# Varying a minibinder against a BrnT family toxin

A tryptophan sits in a loop just past the first strand of our target, a bacterial BrnT family toxin. That strand, the loop and a nearby helix form the site for a 66-residue minibinder.

Target sequence: MIFEWDETKSEACFHERGFDFAYAARAFFDPDRLVQADARHSYGEERYRLMDKIEQRLFVVVHTPRHEAMRIISARKANQRELRQYENRTRED

Starting binder: QKKKELVLEFKFGKGISLKSVKRFIAFFISQFPEIRKKSPNLEDLYELKQSKDKKNPSYTVRFNFQ

Here is the predicted structure of the unmutated complex.
């Protein structure tokens, strides 16, 4: 697996939110992860939203594929709507 | 002869710091306590290589299961 990201952004995330992109990278190895295309940001490059629980907390990792690499664009904690979307994907009524 | 060796390789692009790579190593090992169980020295659980590009180095990490 090959990872890329902007180290300045990763460090800012660490200072602001208490985790960095190295922490968020764990989400790529979880088979229960949810990946969705991010149509709102696909004008110049394909972007995807990965949702996964890390240590019982749902995270959203925006990324774009590059050849064999996975470029992490941003990482944050999921909001309530995203948590409901993640939980409802296995119980669609 | 039955050997099960787990070798996992991760490459980190240019601009990712050694500090971030070391954080990844710690996070990755925490997911697999069986790897940690065989050695008290964290540094015995992985191999870390730096690229030859000194201007903008990149790092590769390999984990070996004993």
């Amino acid at each position: 697996m090959i990872f890329e990201w902007d180290e300045t952004k990763s460090e800012a995330c660490f200072h602001e939110r208490g985790f960095d992109f190295a922490y968020a990278a764990r989400a790529f190895f979880d088979p229960d992860r949810l990946v969705q295309a991010d149509a709102r940001h696909s004008y110049g490059e394909e972007r995807y939203r990965l949702m996964d629980k890390i240590e019982q907390r749902l995270f959203v990792v925006v990324h774009t594929p590059r050849h064999e690499a996975m470029r992490i664009i941003s990482a944050r904690k999921a909001n309530q709507r995203e948590l409901r979307q993640y939980e409802n994907r296995t119980r669609e009524d | 002869q039955k050997k099960k060796e787990l070798v996992l390789e991760f490459k980190f692009g240019k601009g990712i710091s050694l500090k971030s790579v070391k954080r990844f190593i710690a996070f990755f090992i925490s997911q697999f306590p069986e790897i940690r169980k065989k050695s008290p020295n964290l540094e015995d659980l992985y191999e870390l290589k730096q690229s030859k590009d000194k201007k903008n180095p990149s790092y590769t990490v390999r984990f070996n299961f004993q």

The binder pairs its first strand with the target's, runs a loop past the tryptophan and lays its first helix against the target's helix. All structures and binding effects here come from computer prediction, not laboratory measurement.

Each round is compared with the working design, the best variant so far, and only improvements are carried forward. Residues belong to the binder unless marked as the target's.

## Round 1: G15N/R23W

Is G15N/R23W harmful or helpful?

Result: Very harmful, according to the prediction.

Loop residue G15 only grazes target E7, while helix residue R23 forms salt bridges with target E11 and D20. The variant cannot be placed reliably. Losing those charge pairs is a plausible cause, but neither mutation is isolated.

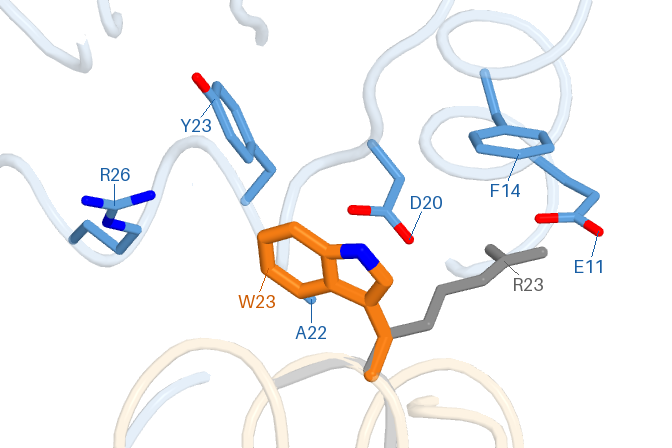
R23W overlaid on the earlier pose, with the old side chain gray, the new one orange, and target residues including E11 and D20 blue. These views use one predicted model apiece and draw its polar contacts as dashes; a bond that most other predictions lack is treated as absent in the text.

## Round 2: F12M

Does F12M retain, exceed or fall short of the working design's binding?

Result: It is predicted to retain it.

Strand residue F12 rests against target F3 and W5. Methionine makes no consistent contact, so the contacts do not explain the tie. F12 stays.

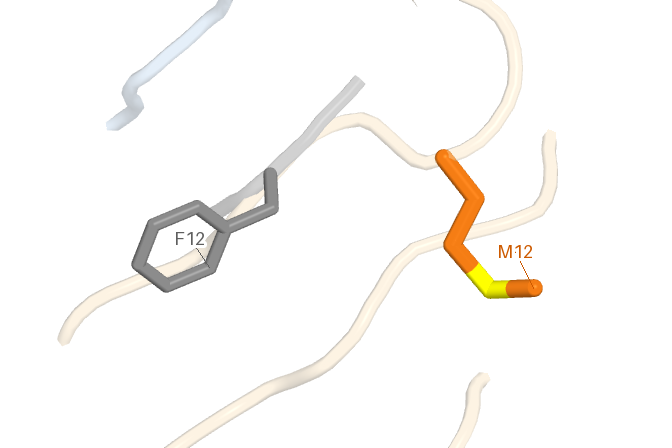
F12M, with the old binder overlaid on the new pose.

## Round 3: R23P

Would R23P disrupt binding?

Result: Yes, predicted binding weakens.

Proline gives up the salt bridges to target E11 and D20 and merely brushes target R26, while F27 loses target Y23. Proline may also strain the helix.

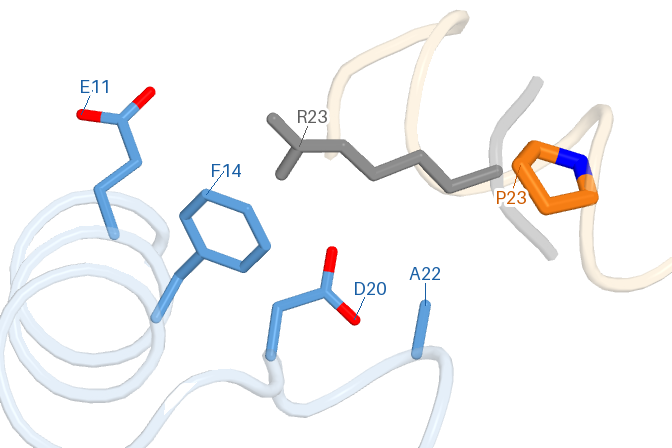
R23P beside target E11, F14, D20 and A22.

## Round 4: S30E

How does S30E look for binding?

Result: Promising: modelled binding improves.

Serine at this helix position hardly reaches target R26. The longer, negative glutamate forms a salt bridge with it, apparently outweighing the nearby like charge of target E55. S30E is kept.

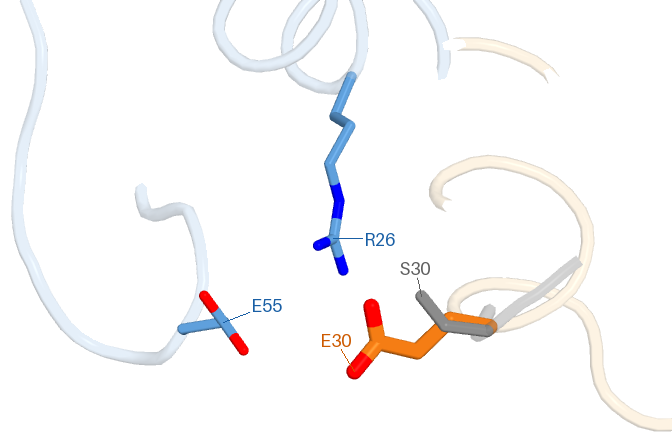
S30E beside target R26 and E55.

## Round 5: F10V/F28Y

Is the F10V/F28Y version a better binder than the working design?

Result: Yes, it is predicted to be better.

On the strand, F10 touches target M1 and F29, whereas V10 touches target F3 and F29. Helix position 28 stays against target F29, now joined by L8, while F24 loses target F3. The hydrophobic cluster may fit better, though neither mutation can claim the credit. Both are kept.

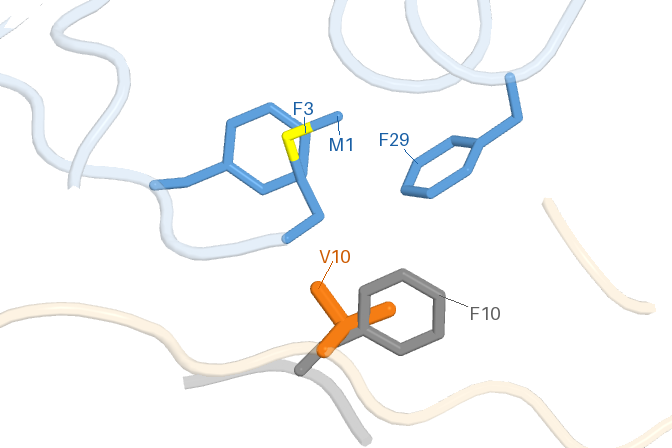
F10V beside target M1, F3 and F29.

## Round 6: I16A/F27S

Could I16A/F27S weaken the interaction?

Result: Yes, it is expected to weaken it greatly.

Loop residue I16 covers target E4 and W5, but alanine reaches only the tryptophan. In the helix, serine abandons F27's packing against target A22, Y23 and R26. S17 and S20 also lose hydrogen bonds to target E7. New backbone bonds to target W5 seem unable to replace so much contact.

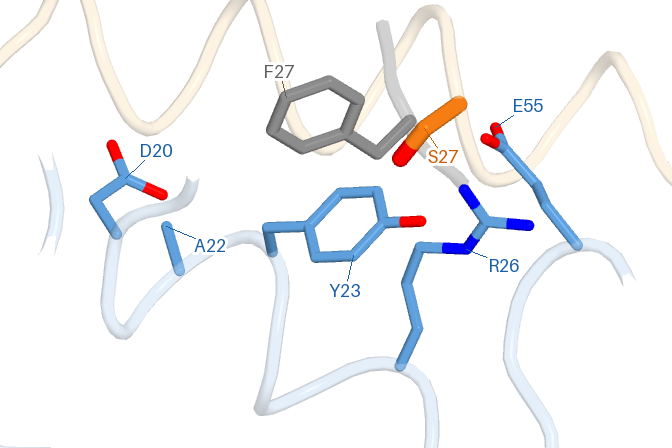
F27S beside target A22, Y23, R26 and E55.

## Round 7: S20Y

Does S20Y hurt or help?

Result: It hurts predicted binding badly.

The small helix residue S20 hydrogen-bonds to target E7. With tyrosine, no dependable complex emerges, perhaps because the ring has no room.

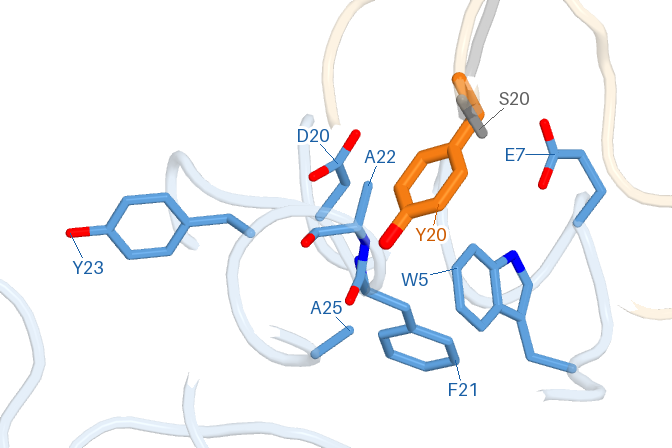
S20Y overlaid on the earlier pose, near target W5, E7 and A22.

## Round 8: Q31P

Does Q31P match, beat or trail the working design?

Result: Its computed binding falls short.

Both glutamine and proline lie against target R26, so contacts offer no explanation. Proline lacks a backbone NH and may unsettle the helix.

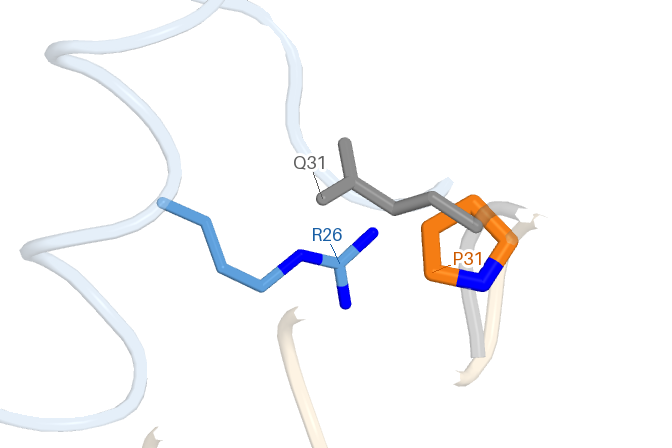
Q31P beside target R26.

## Round 9: S20I

Would S20I disrupt binding?

Result: Yes, severe disruption is predicted.

Isoleucine cannot reproduce serine's hydrogen bond to target E7, and the binder finds no convincing placement. Together with S20Y, this suggests the position needs something small and polar.

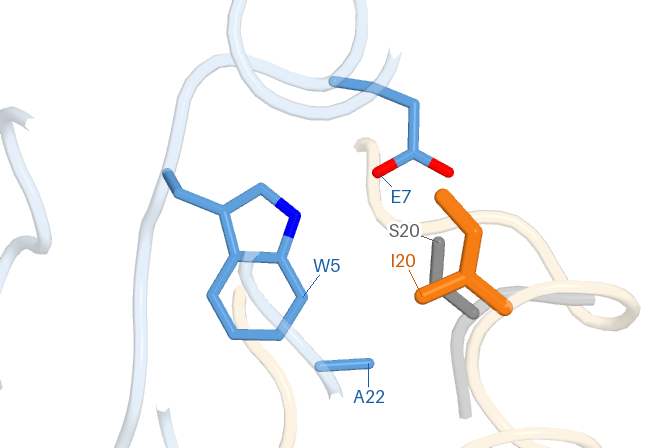
S20I overlaid on the earlier pose, near target W5, E7 and A22.

## Round 10: K11M/S17K

How does K11M/S17K look?

Result: Unremarkable, with predicted binding about unchanged.

M11 preserves the strand's backbone bonds to target M1 and F3 and its packing against target I2. In the loop, K17 trades a side-chain hydrogen bond to target E7 for a salt bridge to target E11, while F27 loses target R26. Gains and losses may cancel, and neither mutation is kept.

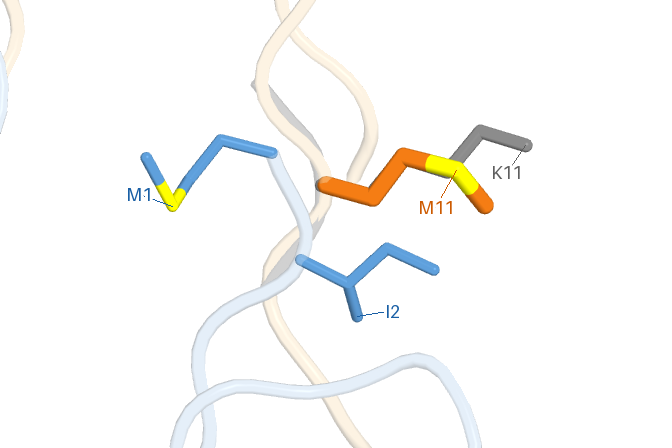
K11M beside target M1 and I2.

## Round 11: L8F/F27L

Does L8F/F27L make a better binder?

Result: Yes, the model favors it.

F8 offers target F29 an aromatic ring in place of leucine. L27 loses target A22 but holds target Y23 and R26, adding a backbone hydrogen bond with the latter. I16 gains target F3 and F24 gains target R26, although E30's salt bridge and E9's backbone bond to target M1 disappear. Better overall packing may explain the gain. Both mutations are kept.

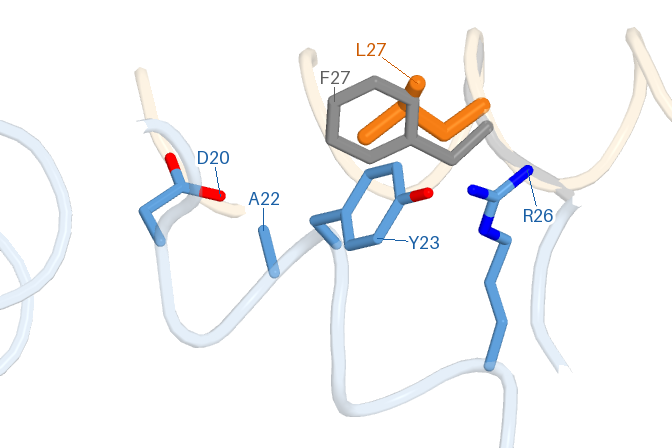
F27L beside target D20, A22, Y23 and R26.

## Round 12: K11R/Y28I

Could K11R/Y28I weaken the interaction?

Result: Yes, predicted binding drops sharply.

R11 keeps lysine's strand contacts, and I28 still meets target F29. However, I16 loses target F3, and both F24's packing and L27's hydrogen bond with target R26 vanish. The damage may be indirect, and cannot be assigned to either mutation.

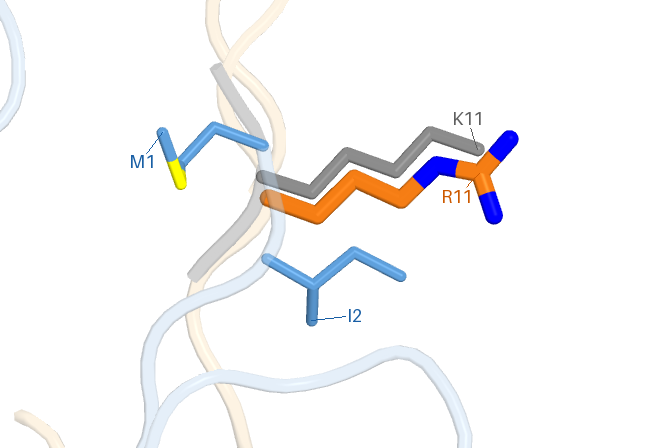
K11R beside target M1 and I2.

## Round 13: K22L/Q31E

Is K22L/Q31E harmful or helpful?

Result: Neither, the prediction suggests.

Helix position 22 makes no lasting target contact either way. E31 turns packing against target R26 into a salt bridge, and K4 pairs with target D30. Possibly offsetting this, F8 loses target F29, and F24 and L27 each lose an interaction with target R26. The working design stands.

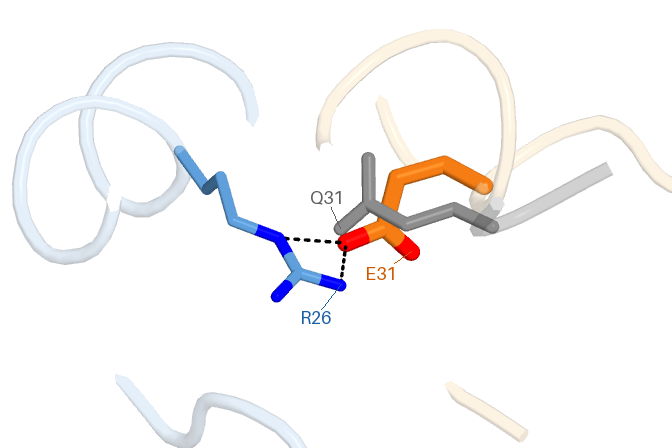
Q31E beside target R26.

## Round 14: K11W/I16E

Does K11W/I16E retain, exceed or fall short of the working design's binding?

Result: It falls far short in the model.

No trustworthy pose remains. Glutamate puts a negative charge where I16 nestles against target F3, E4 and W5, probably a poor match, though the bulky tryptophan near target I2 could contribute.

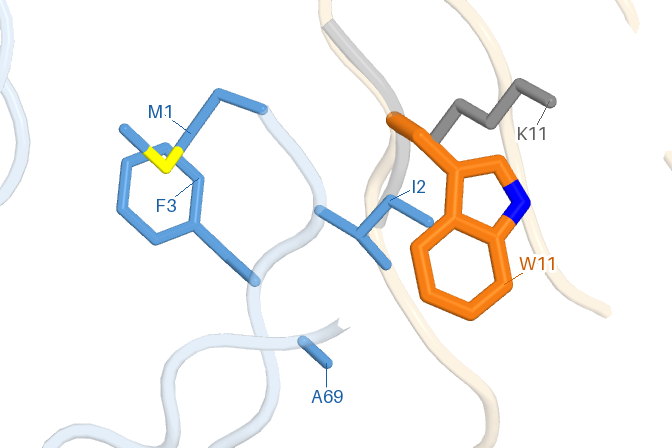
K11W overlaid on the earlier pose, near target M1, I2 and F3.

## Round 15: I16A/L27S

Would I16A/L27S disrupt binding?

Result: Yes, computed binding suffers heavily.

A16 retains only target W5, and S27 replaces packing against target Y23 and R26 with just a hydrogen bond to the arginine. The binder shifts, and S17 and S20 lose hydrogen bonds to target E7. As in round 6, shrinking both hydrophobic side chains appears to loosen the polar contacts too.

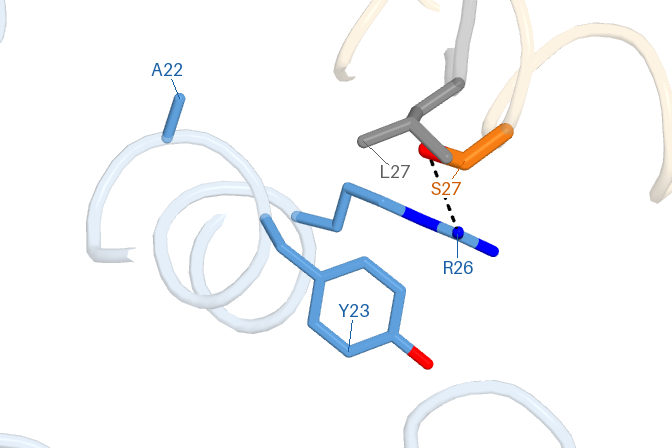
L27S beside target A22, Y23 and R26.

## Round 16: F12V

How does F12V look for binding?

Result: Very poor; predicted binding deteriorates steeply.

Valine loses target W5 and scarcely reaches target F3, and L27 loses its hydrogen bond to target R26. Methionine is tolerated in round 2 without firm contacts, so lost packing is an incomplete explanation. A short, branched side chain may fit badly here.

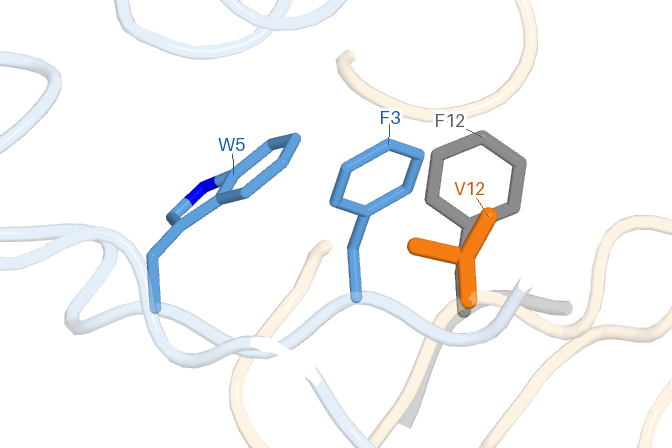
F12V beside target F3 and W5.

## Round 17: Q1W/L27Y

Is the Q1W/L27Y version a better binder?

Result: No, it is predicted to be on par.

Position 1 has no stable target contact. Y27 lies against target A22, Y23 and R26, as phenylalanine did. Salt bridges form from R23 to target E11 and from E30 to target R26, but F8, I16 and S17 each lose a contact, perhaps evening things out. Neither mutation is kept.

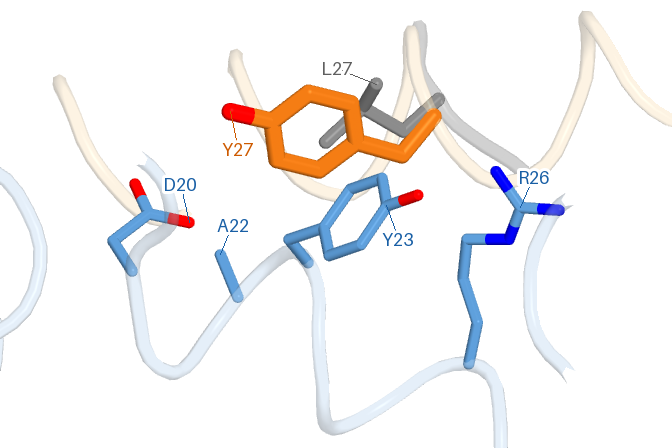
L27Y beside target D20, A22, Y23 and R26.

## Round 18: I16A/Q31P

Could I16A/Q31P weaken the interaction?

Result: Yes, a large loss is predicted.

With I16 trimmed beside target F3, E4 and W5, and proline introduced near target R26, the binder cannot be positioned with confidence. Q31P alone costs less in round 8, suggesting that I16A adds damage.

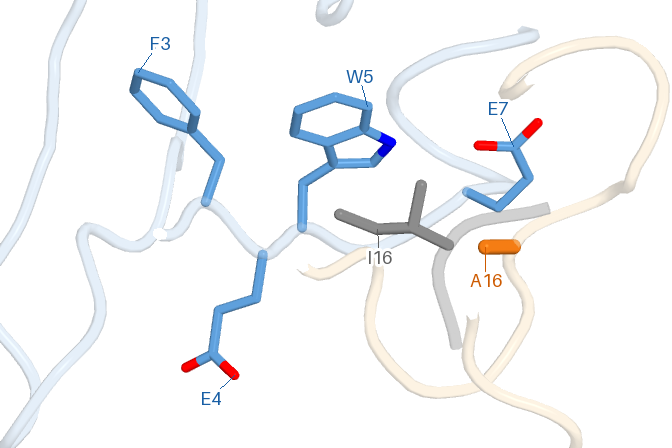
I16A beside target F3, E4, W5 and E7.

## Round 19: Q1Y/I16F

Is Q1Y/I16F harmful or helpful?

Result: Very harmful to modelled binding.

F16 still contacts target F3, E4 and W5, while S17 loses its packing against target E7, a small change for so large a drop. Since position 1 does not engage the target, an awkward ring at 16 seems the likelier cause.

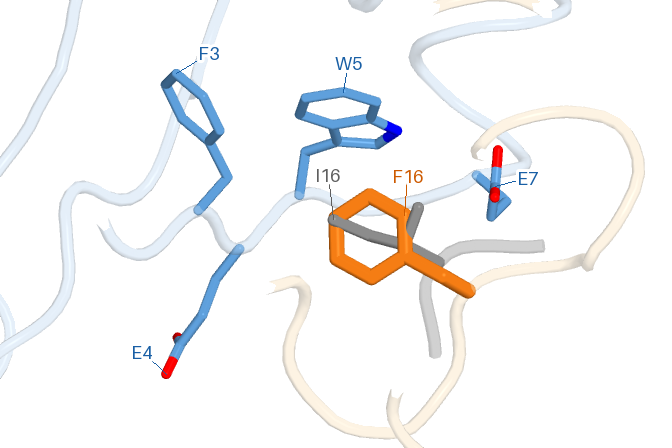
I16F beside target F3, E4, W5 and E7.

## The design with L8F/F10V/F27L/F28Y/S30E

The best design overall comes from round 11. Its interface is confidently modelled, and its predicted binding is far better than the starting binder's.

Final binder: QKKKELVFEVKFGKGISLKSVKRFIALYIEQFPEIRKKSPNLEDLYELKQSKDKKNPSYTVRFNFQ

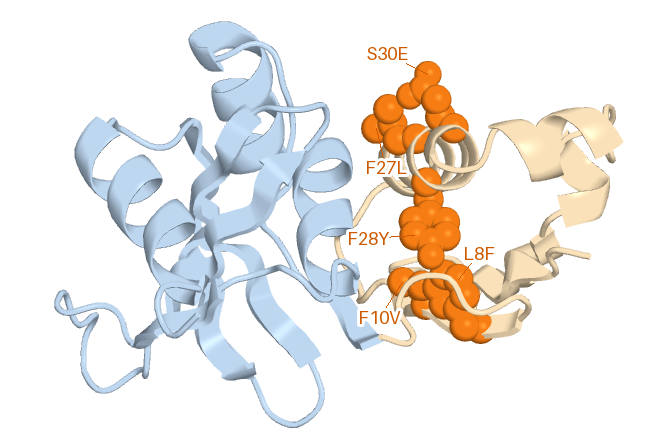
The final complex, with the target pale blue, the binder pale orange and side chains that differ from the start as orange spheres.

## What this target wants

The predictions favor a strand that pairs with target M1 and F3 through the backbones of K11 and G13. Around it, F8, V10, F24 and Y28 gather on target F29, while F12 and I16 cover target F3 and W5. Position 12 accepts phenylalanine or methionine but not valine. Isoleucine looks safest at 16, although every replacement comes paired with another mutation.

Along the helix, the predictions favor a small hydrogen-bonding serine at 20 for target E7, arginine at 23 for target D20, and leucine or an aromatic ring at 27 for target Y23 and R26. Glutamate at 30 helps when introduced, though its salt bridge is absent from the final model. The changes to avoid, on these predictions, are bulk at 20, proline at 23 or 31, and shrinking 16 and 27 together.